Nanobody variants against the bacterial addiction module toxin RelE

Target sequence: MYSVLYTREAKESIGRLSLKKKRQIKAAVERIACNPAIGKYLTGDLKGLLSYRSGDYRIIYRIYHKEITVIIVTVAHRKDVYK

Starting nanobody, numbered sequentially along the chain: QVQLQESGGGLVQAGGSLRLSCAASGTTFRINFMGWYRQAPGKEREFVATIFDSGETLYADSVKGRFTISRDNAKNTVYLQMNSLKPEDTAVYYCAVAVYRDDDWFATPAYWGQGTQVTVSS

In silico complex, binder last:
């Protein structure tokens, strides 16, 4: 079970969501904290990051195994894939 | 801070059962979700089971149908009922909890127990 921290970008992105969507993202982050390996590793310029899908959103995160910590890097709507 | 007290480990024959318990204590905290992990000698720590605040559960494939996680929110305690135990289940079992922090959903600190030894003899 990993501790979870957020970048400023992730906090801002989540802060813009409705309360219902915030709760949805929180539940997905809790599953990641439980077992961070459930996401998919990204390639190319995003190498070292993972992606986890929650409905219409992607949660982009990094695992720090030594610190037993997950950093939520950003949360993006699937339509905003180019961000 | 949160302190975890594990109990219920020991030596059991293959096919037997054990029940693990983990009680969380400390000042000013609310448990969000609780789980069990295990580590065999020379192996990485692996996920076993989690129970969420909603009551939803999640299991590793290797323990599905044999292990059952449950919680008692009044006692801040999580249980792991382990049935049909196999030698491969031999490990140190760790309790872990994630807490709510002042309704700050941006912070989800996790705490770990000391571990309890489970040994399954053939």
């Amino acid at each position: 079970m990993y501790s979870v921290l957020y970048t400023r970008e992730a906090k801002e992105s989540i802060g813009r969501l409705s309360l219902k969507k915030k709760r949805q993202i929180k539940a997905a982050v809790e599953r990641i904290a439980c077992n961070p390996a459930i996401g998919k590793y990204l390639t190319g310029d995003l190498k070292g990051l993972l992606s986890y899908r929650s409905g219409d959103y992607r949660i982009i995160y990094r695992i720090y195994h030594k610190e037993i910590t997950v950093i939520i890097v950003t949360v993006a709507h699937r339509k905003d894939v180019y961000k | 801070q949160v302190q975890l007290q594990e109990s219920g480990g020991g030596l059991v024959q293959a096919g037997g059962s054990l029940r693990l318990s983990c009680a969380a204590s400390g000042t000013t905290f609310r448990i969000n979700f609780m789980g069990w992990y295990r580590q065999a000698p020379g192996k990485e720590r692996e996920f076993v089971a989690t129970i969420f605040d909603s009551g939803e559960t999640l299991y590793a494939d290797s323990v599905k149908g044999r292990f059952t996680i449950s919680r008692d929110n009044a006692k801040n305690t999580v249980y792991l009922q382990m049935n049909s135990l196999k030698p491969e289940d031999t490990a140190v079992y760790y309790c872990a909890v994630a807490v709510y922090r002042d309704d700050d959903w941006f912070a989800t600190p996790a705490y770990w127990g000391q571990g309890t030894q489970v040994t399954v003899s053939s």

All structures and binding outcomes here were computed, and none was measured in an assay.

Variant 1. Under T50L, predicted affinity for the target fell sharply. In the binder's CDR2, T50 had rested against C34 on a target helix, and with leucine no reliable pose emerged. The longer side chain probably did not fit where the compact threonine had. The starting sequence remained the working design.

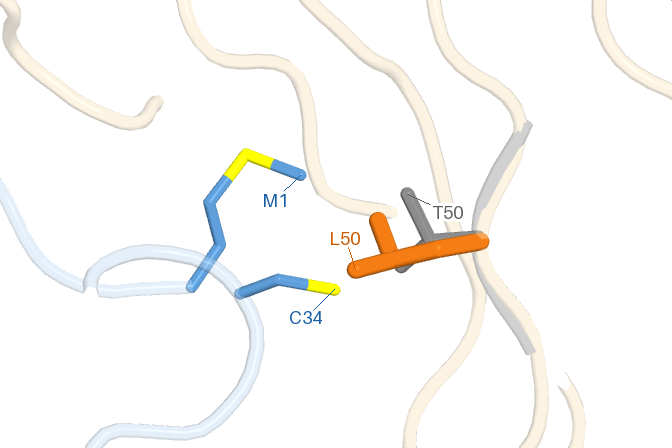
T50L laid onto the earlier pose near target M1 and C34, with the old side chain gray, the new one orange and target residues blue. The close-ups each come from a single predicted structure, whose polar contacts are dashed; a bond that most other predictions lack is treated as absent in the text.

Variant 2. For the binder carrying G35Y/L58V, predicted association was strongly disfavored relative to the working design. G35 in CDR1 had only grazed target M1, as L58 in CDR2 had grazed target R31. The variant could not be placed with confidence. A ring in place of glycine may have crowded the interface, though the swaps were not separated.

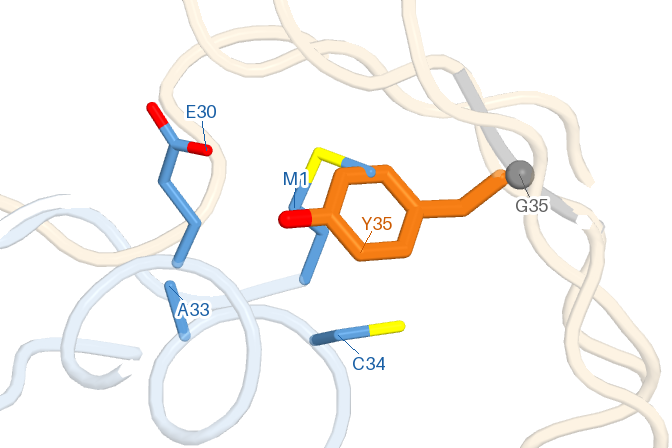
G35Y laid onto the earlier pose, with target M1, E30, A33 and C34.

Variant 3. F52M/Y100I, in CDR2 and CDR3, strongly disfavored predicted binding. The binder's F52 had lain against target E30, and its Y100 had brushed target K26. Both aromatic rings facing this helix were removed together and the pose became uncertain, so neither swap could be blamed individually.

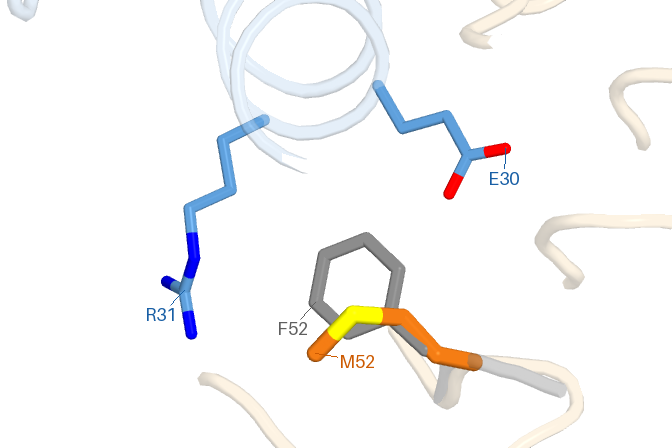
F52M laid onto the earlier pose, with target E30 and R31.

Variant 4. Under A96E/F106Y, both in CDR3, computed affinity dropped steeply. The binder's A96 had contacted target M1, and its F106 had leaned on target Y6 and K11. No dependable pose was found. Burying a carboxylate against methionine seemed the likelier cost, but the added tyrosine hydroxyl could also have contributed.

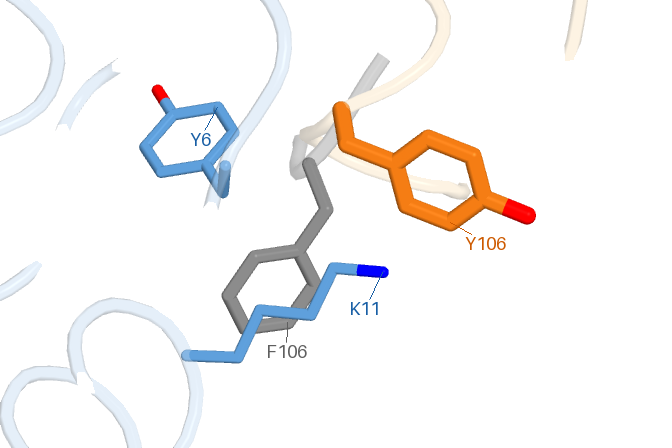
F106Y laid onto the earlier pose, with target Y6 and K11.

Variant 5. With T50H, modelled association was far less favorable than for the working design. The threonine's contact with target C34 again gave way to an uncertain pose. Histidine is more polar than leucine, but both are larger than threonine, which pointed to size as the shared problem.

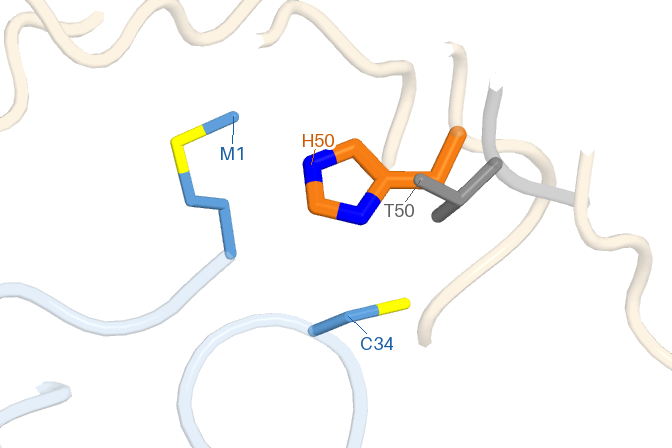
T50H with target M1 and C34.

Variant 6. F52K/L58V in CDR2 had a neutral influence on predicted binding and was not kept. The binder's K52 only skimmed target E30, forming no salt bridge, and V58 made no lasting contact. Binder T108 gained contact with target V4, while binder E56 lost its salt bridge to target R31, and binder F47 and A96 left target C34 and M1, respectively. That these swaps were tolerated cast suspicion on G35Y in variant 2 and, less directly, Y100I in variant 3.

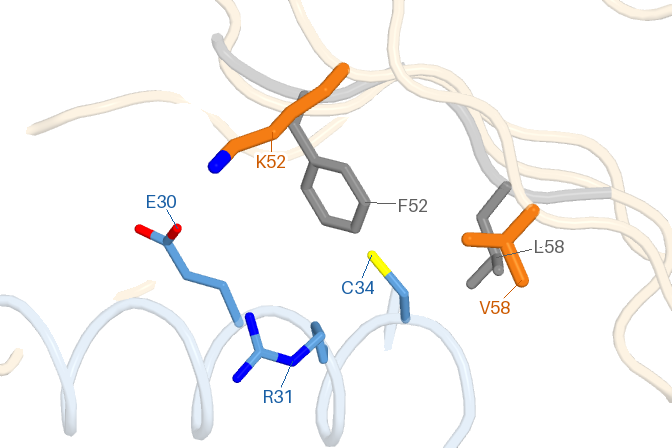
F52K/L58V with target E30, R31 and C34.

Variant 7. Under N32R, predicted affinity held steady. In CDR1, the asparagine's hydrogen bond to target E30 became a salt bridge, a natural pairing for arginine. However, binder F52 lost contact with E30, and binder A110 lost its backbone hydrogen bond to target S3, which may have offset the gain. The working design was unchanged.

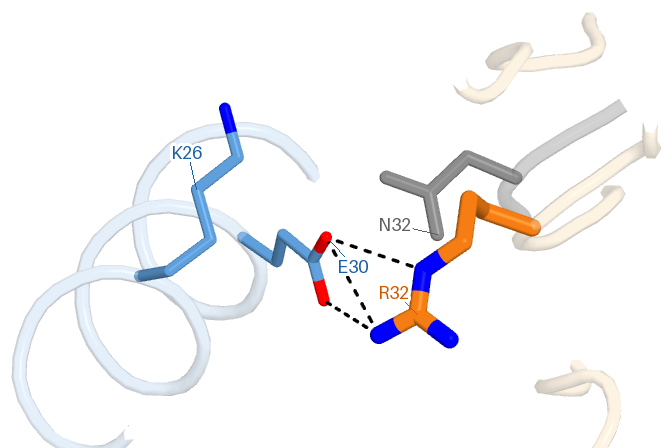
N32R with target K26 and E30.

Variant 8. For the binder carrying V97K, computed association was on par with the working design, and the swap was set aside. Valine and lysine alike made only marginal contact with target M1 from this CDR3 position. Binder Y100 settled against target E30 and hydrogen-bonded to it as binder N32 let go, apparently an even exchange.

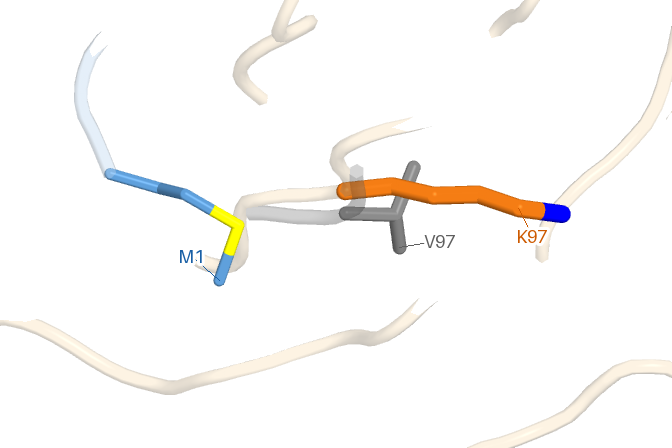
V97K with target M1.

Variant 9. T50F in CDR2 disfavored predicted binding, though less severely than the leucine or histidine swaps. Where threonine had met target C34, phenylalanine left no trustworthy pose. Aliphatic, polar and aromatic replacements had now all fared worse, consistent with limited room, although size alone did not explain their order.

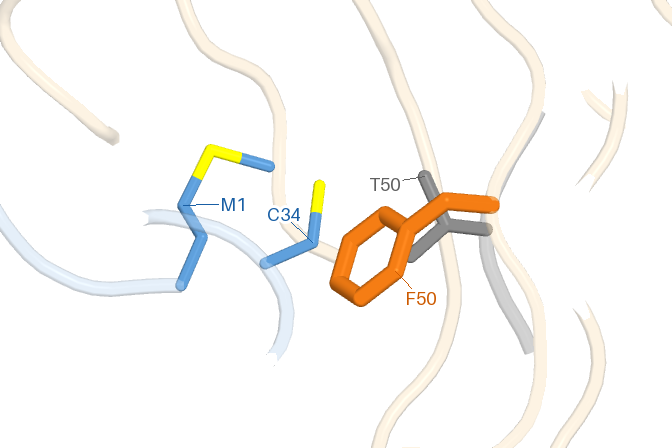
T50F with target M1 and C34.

Variant 10. Under P109I, predicted affinity rose sharply, and this became the working design. Proline and isoleucine both had only slight contact with S3 on the target's first strand, so direct contact did not explain the gain. Removing proline's backbone constraint may have let CDR3 settle differently. Binder Y100 gained a hydrogen bond to target K26, and binder R101 reached target L5. Meanwhile binder F47, W105 and F106 lost contact with target C34, K26 and K11, respectively, and binder D53 came near the like-charged target E30.

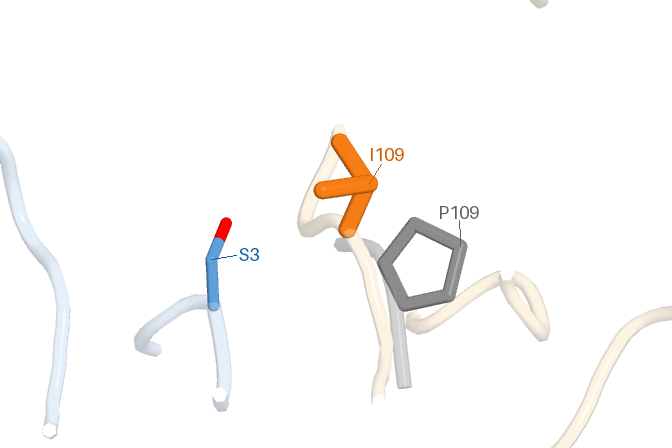
P109I with target S3.

Variant 11. With F106L, modelled association matched that of the working design. The CDR3 phenylalanine had by now been spanning target Y6, I14, K22 and K26, whereas leucine lay against Y6 and K11. Binder A107 picked up target L5, and binder W105 left target I14 and K22. A smaller hydrophobic group seemed adequate here, but the swap was not adopted.

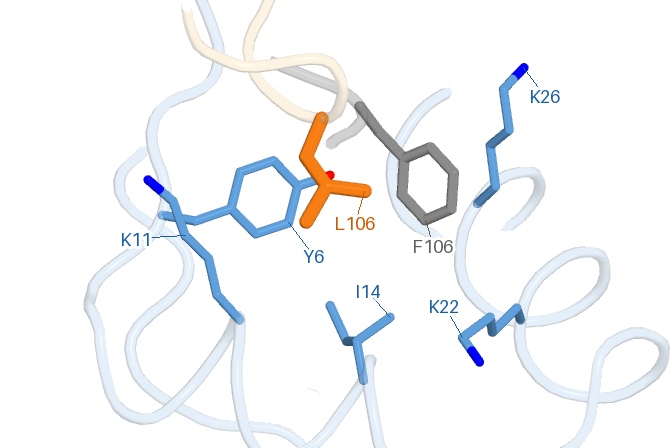
F106L with target Y6, K11, I14, K22 and K26.

Variant 12. N32Y in CDR1 disfavored predicted binding. Tyrosine kept the hydrogen bond to target E30 and added packing against both E30 and K26. Elsewhere, the salt bridge from binder E56 to target R31 disappeared, as did the contact between binder W105 and target K22. The ring may have gained its local contacts by displacing neighboring loops.

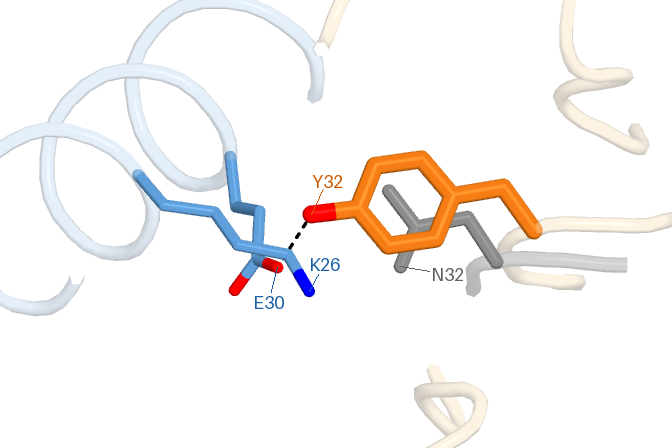
N32Y with target K26 and E30.

Variant 13. Under N32R/T108L, computed affinity went up, and both swaps entered the working design. Binder R32 lay along target E30 and formed a salt bridge in place of the hydrogen bond. In CDR3, L108 kept threonine's backbone hydrogen bond with target V4 and added hydrophobic contact with that valine. Binder F33, F47 and A98 gained contacts with target A33, N35 and M1, respectively. The close approach of binder D53 to target E30 ended, but the Y100 and R101 contacts gained in variant 10 were lost too. N32R had been neutral only on an earlier background, so the credit could not be divided.

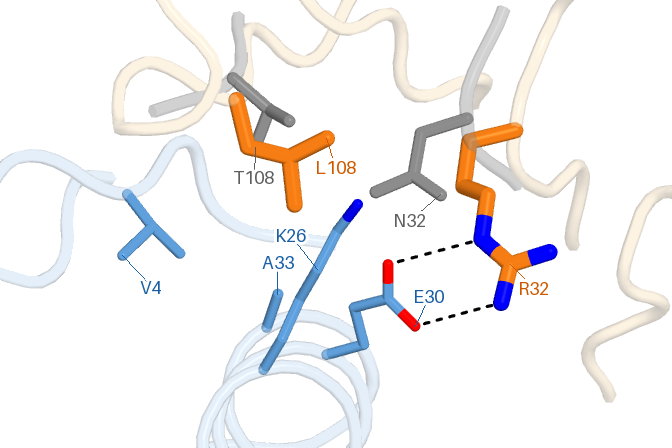
N32R/T108L with target V4, K26, E30 and A33.

Variant 14. For the binder carrying S54D, predicted association was disfavored relative to the working design. Neither serine nor aspartate at this CDR2 position held a contact with the target, so the contacts offered no explanation. Another negative charge beside the binder's D53 and E56 may have unsettled the loop.

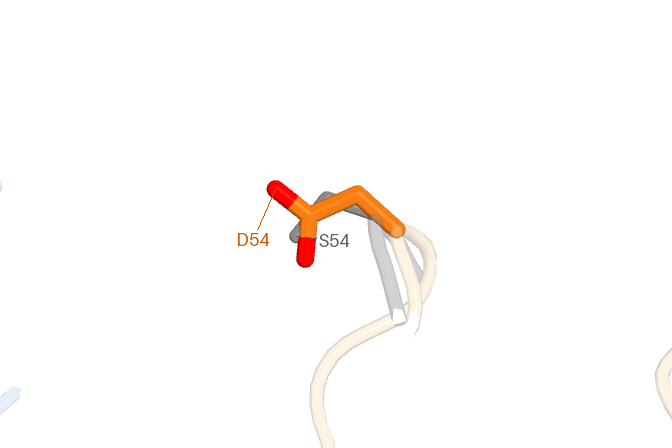
S54D, with no target residue close enough to be drawn.

Variant 15. L58F in CDR2 disfavored modelled binding. The leucine had come to rest on target C34, whereas phenylalanine lay against target R31. Binder E56 lost its salt bridge to R31, possibly because the ring intruded, and binder W105 lost contact with target I14. A new salt bridge between binder D104 and target K11 apparently did not compensate.

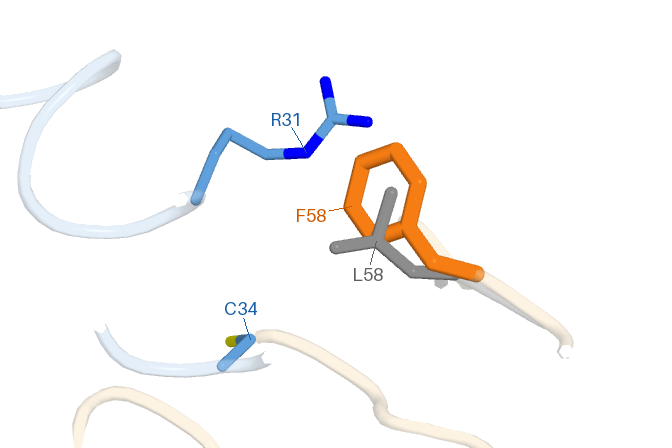
L58F with target R31 and C34.

Variant 16. Under L108R, predicted affinity fell steeply. The binder's leucine had met target V4 through both its backbone and its side chain, and arginine yielded no reliable pose. Threonine and leucine had both been accommodated, so a long, charged side chain probably suited this nonpolar spot poorly.

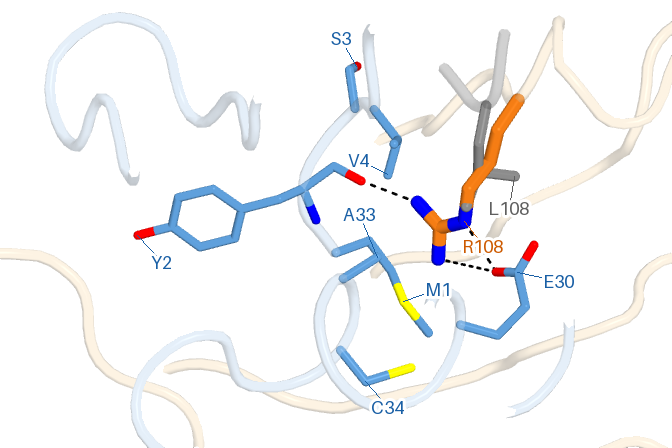
L108R with target M1, Y2, S3, V4, E30, A33 and C34.

Variant 17. With F33I, computed association was favored over the working design, and the swap was carried forward. In CDR1, phenylalanine had contacted target M1, E30, A33 and C34, and isoleucine kept all but A33. No new contact accounted for the gain, but the smaller hydrophobic side chain may have fitted more comfortably between the target's N-terminus and helix.

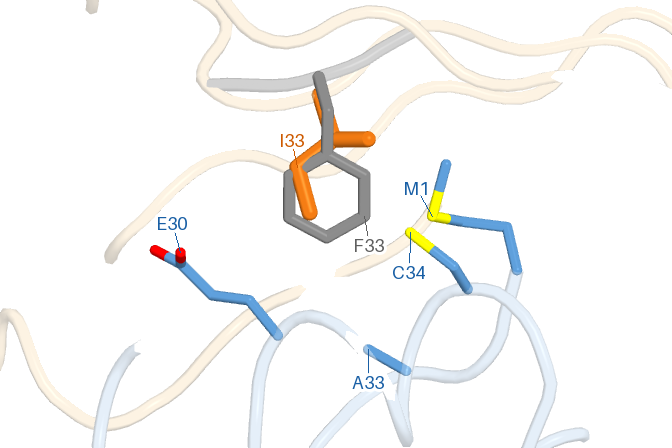
F33I with target M1, E30, A33 and C34.

Variant 18. G35I/W105Y, in CDR1 and CDR3, strongly disfavored predicted binding. Unlike the glycine, binder I35 pressed against target M1 and C34. Binder Y105 exchanged tryptophan's packing on target K26 for a backbone hydrogen bond, and binder F106 moved against K26. Binder T50 and F52 lost target C34, and binder F47 lost target N35. This suggested that isoleucine wedged the surfaces apart, echoing variant 2, although neither swap was tested alone.

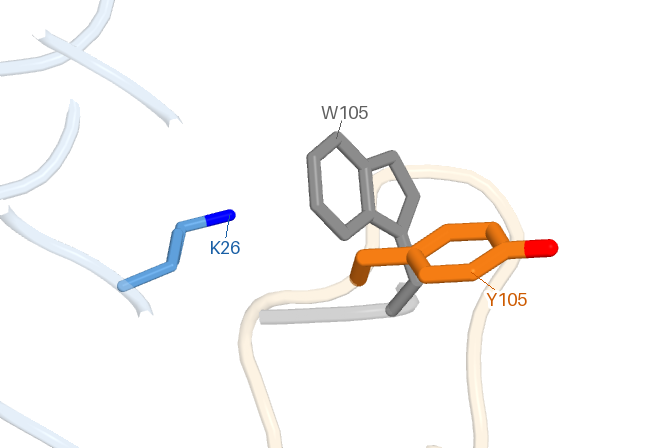
W105Y with target K26.

The best design overall was variant 17, carrying N32R/F33I/T108L/P109I. It was predicted to bind far better than the start, with a confidently modelled interface.

Final sequence: QVQLQESGGGLVQAGGSLRLSCAASGTTFRIRIMGWYRQAPGKEREFVATIFDSGETLYADSVKGRFTISRDNAKNTVYLQMNSLKPEDTAVYYCAVAVYRDDDWFALIAYWGQGTQVTVSS

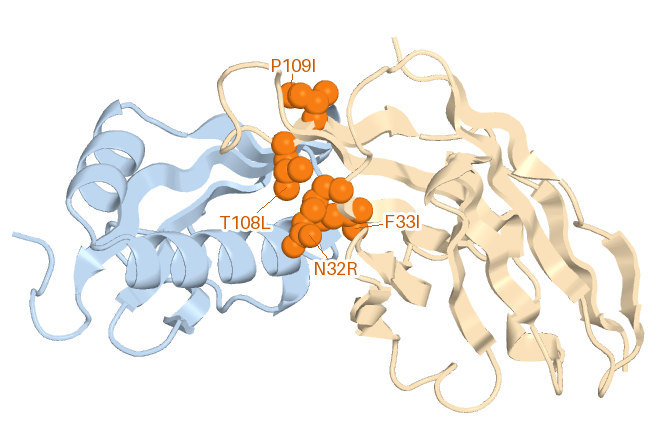
The final complex, with the target pale blue, the binder pale orange and the side chains that differ from the start as orange spheres.

The predictions favored a binder that enclosed target M1 with nonpolar and aromatic side chains: I33, A96, A98 and A110, plus framework Y37 and W112, which also hydrogen-bonded to the target's backbone. Along the target's first strand, they favored backbone hydrogen bonds from binder L108 and A110 to V4 and S3, with a hydrophobic side chain at 108 and isoleucine rather than proline at 109. Either phenylalanine or leucine at binder position 106 served against target Y6.

On the target helix, the favored design met E30 with a salt bridge from binder R32 and a hydrogen bond from binder Y100, laid Y100 and W105 against target K26, and covered target C34 with I33, T50, F52 and L58. The predictions argued against larger residues at binder position 50, aromatic rings at 32 and 58, aspartate at 54 and arginine at 108. Paired swaps also suggested, less firmly, keeping G35, A96 and Y100. Around target M1 and C34, a compact fit appeared to matter more than added bulk.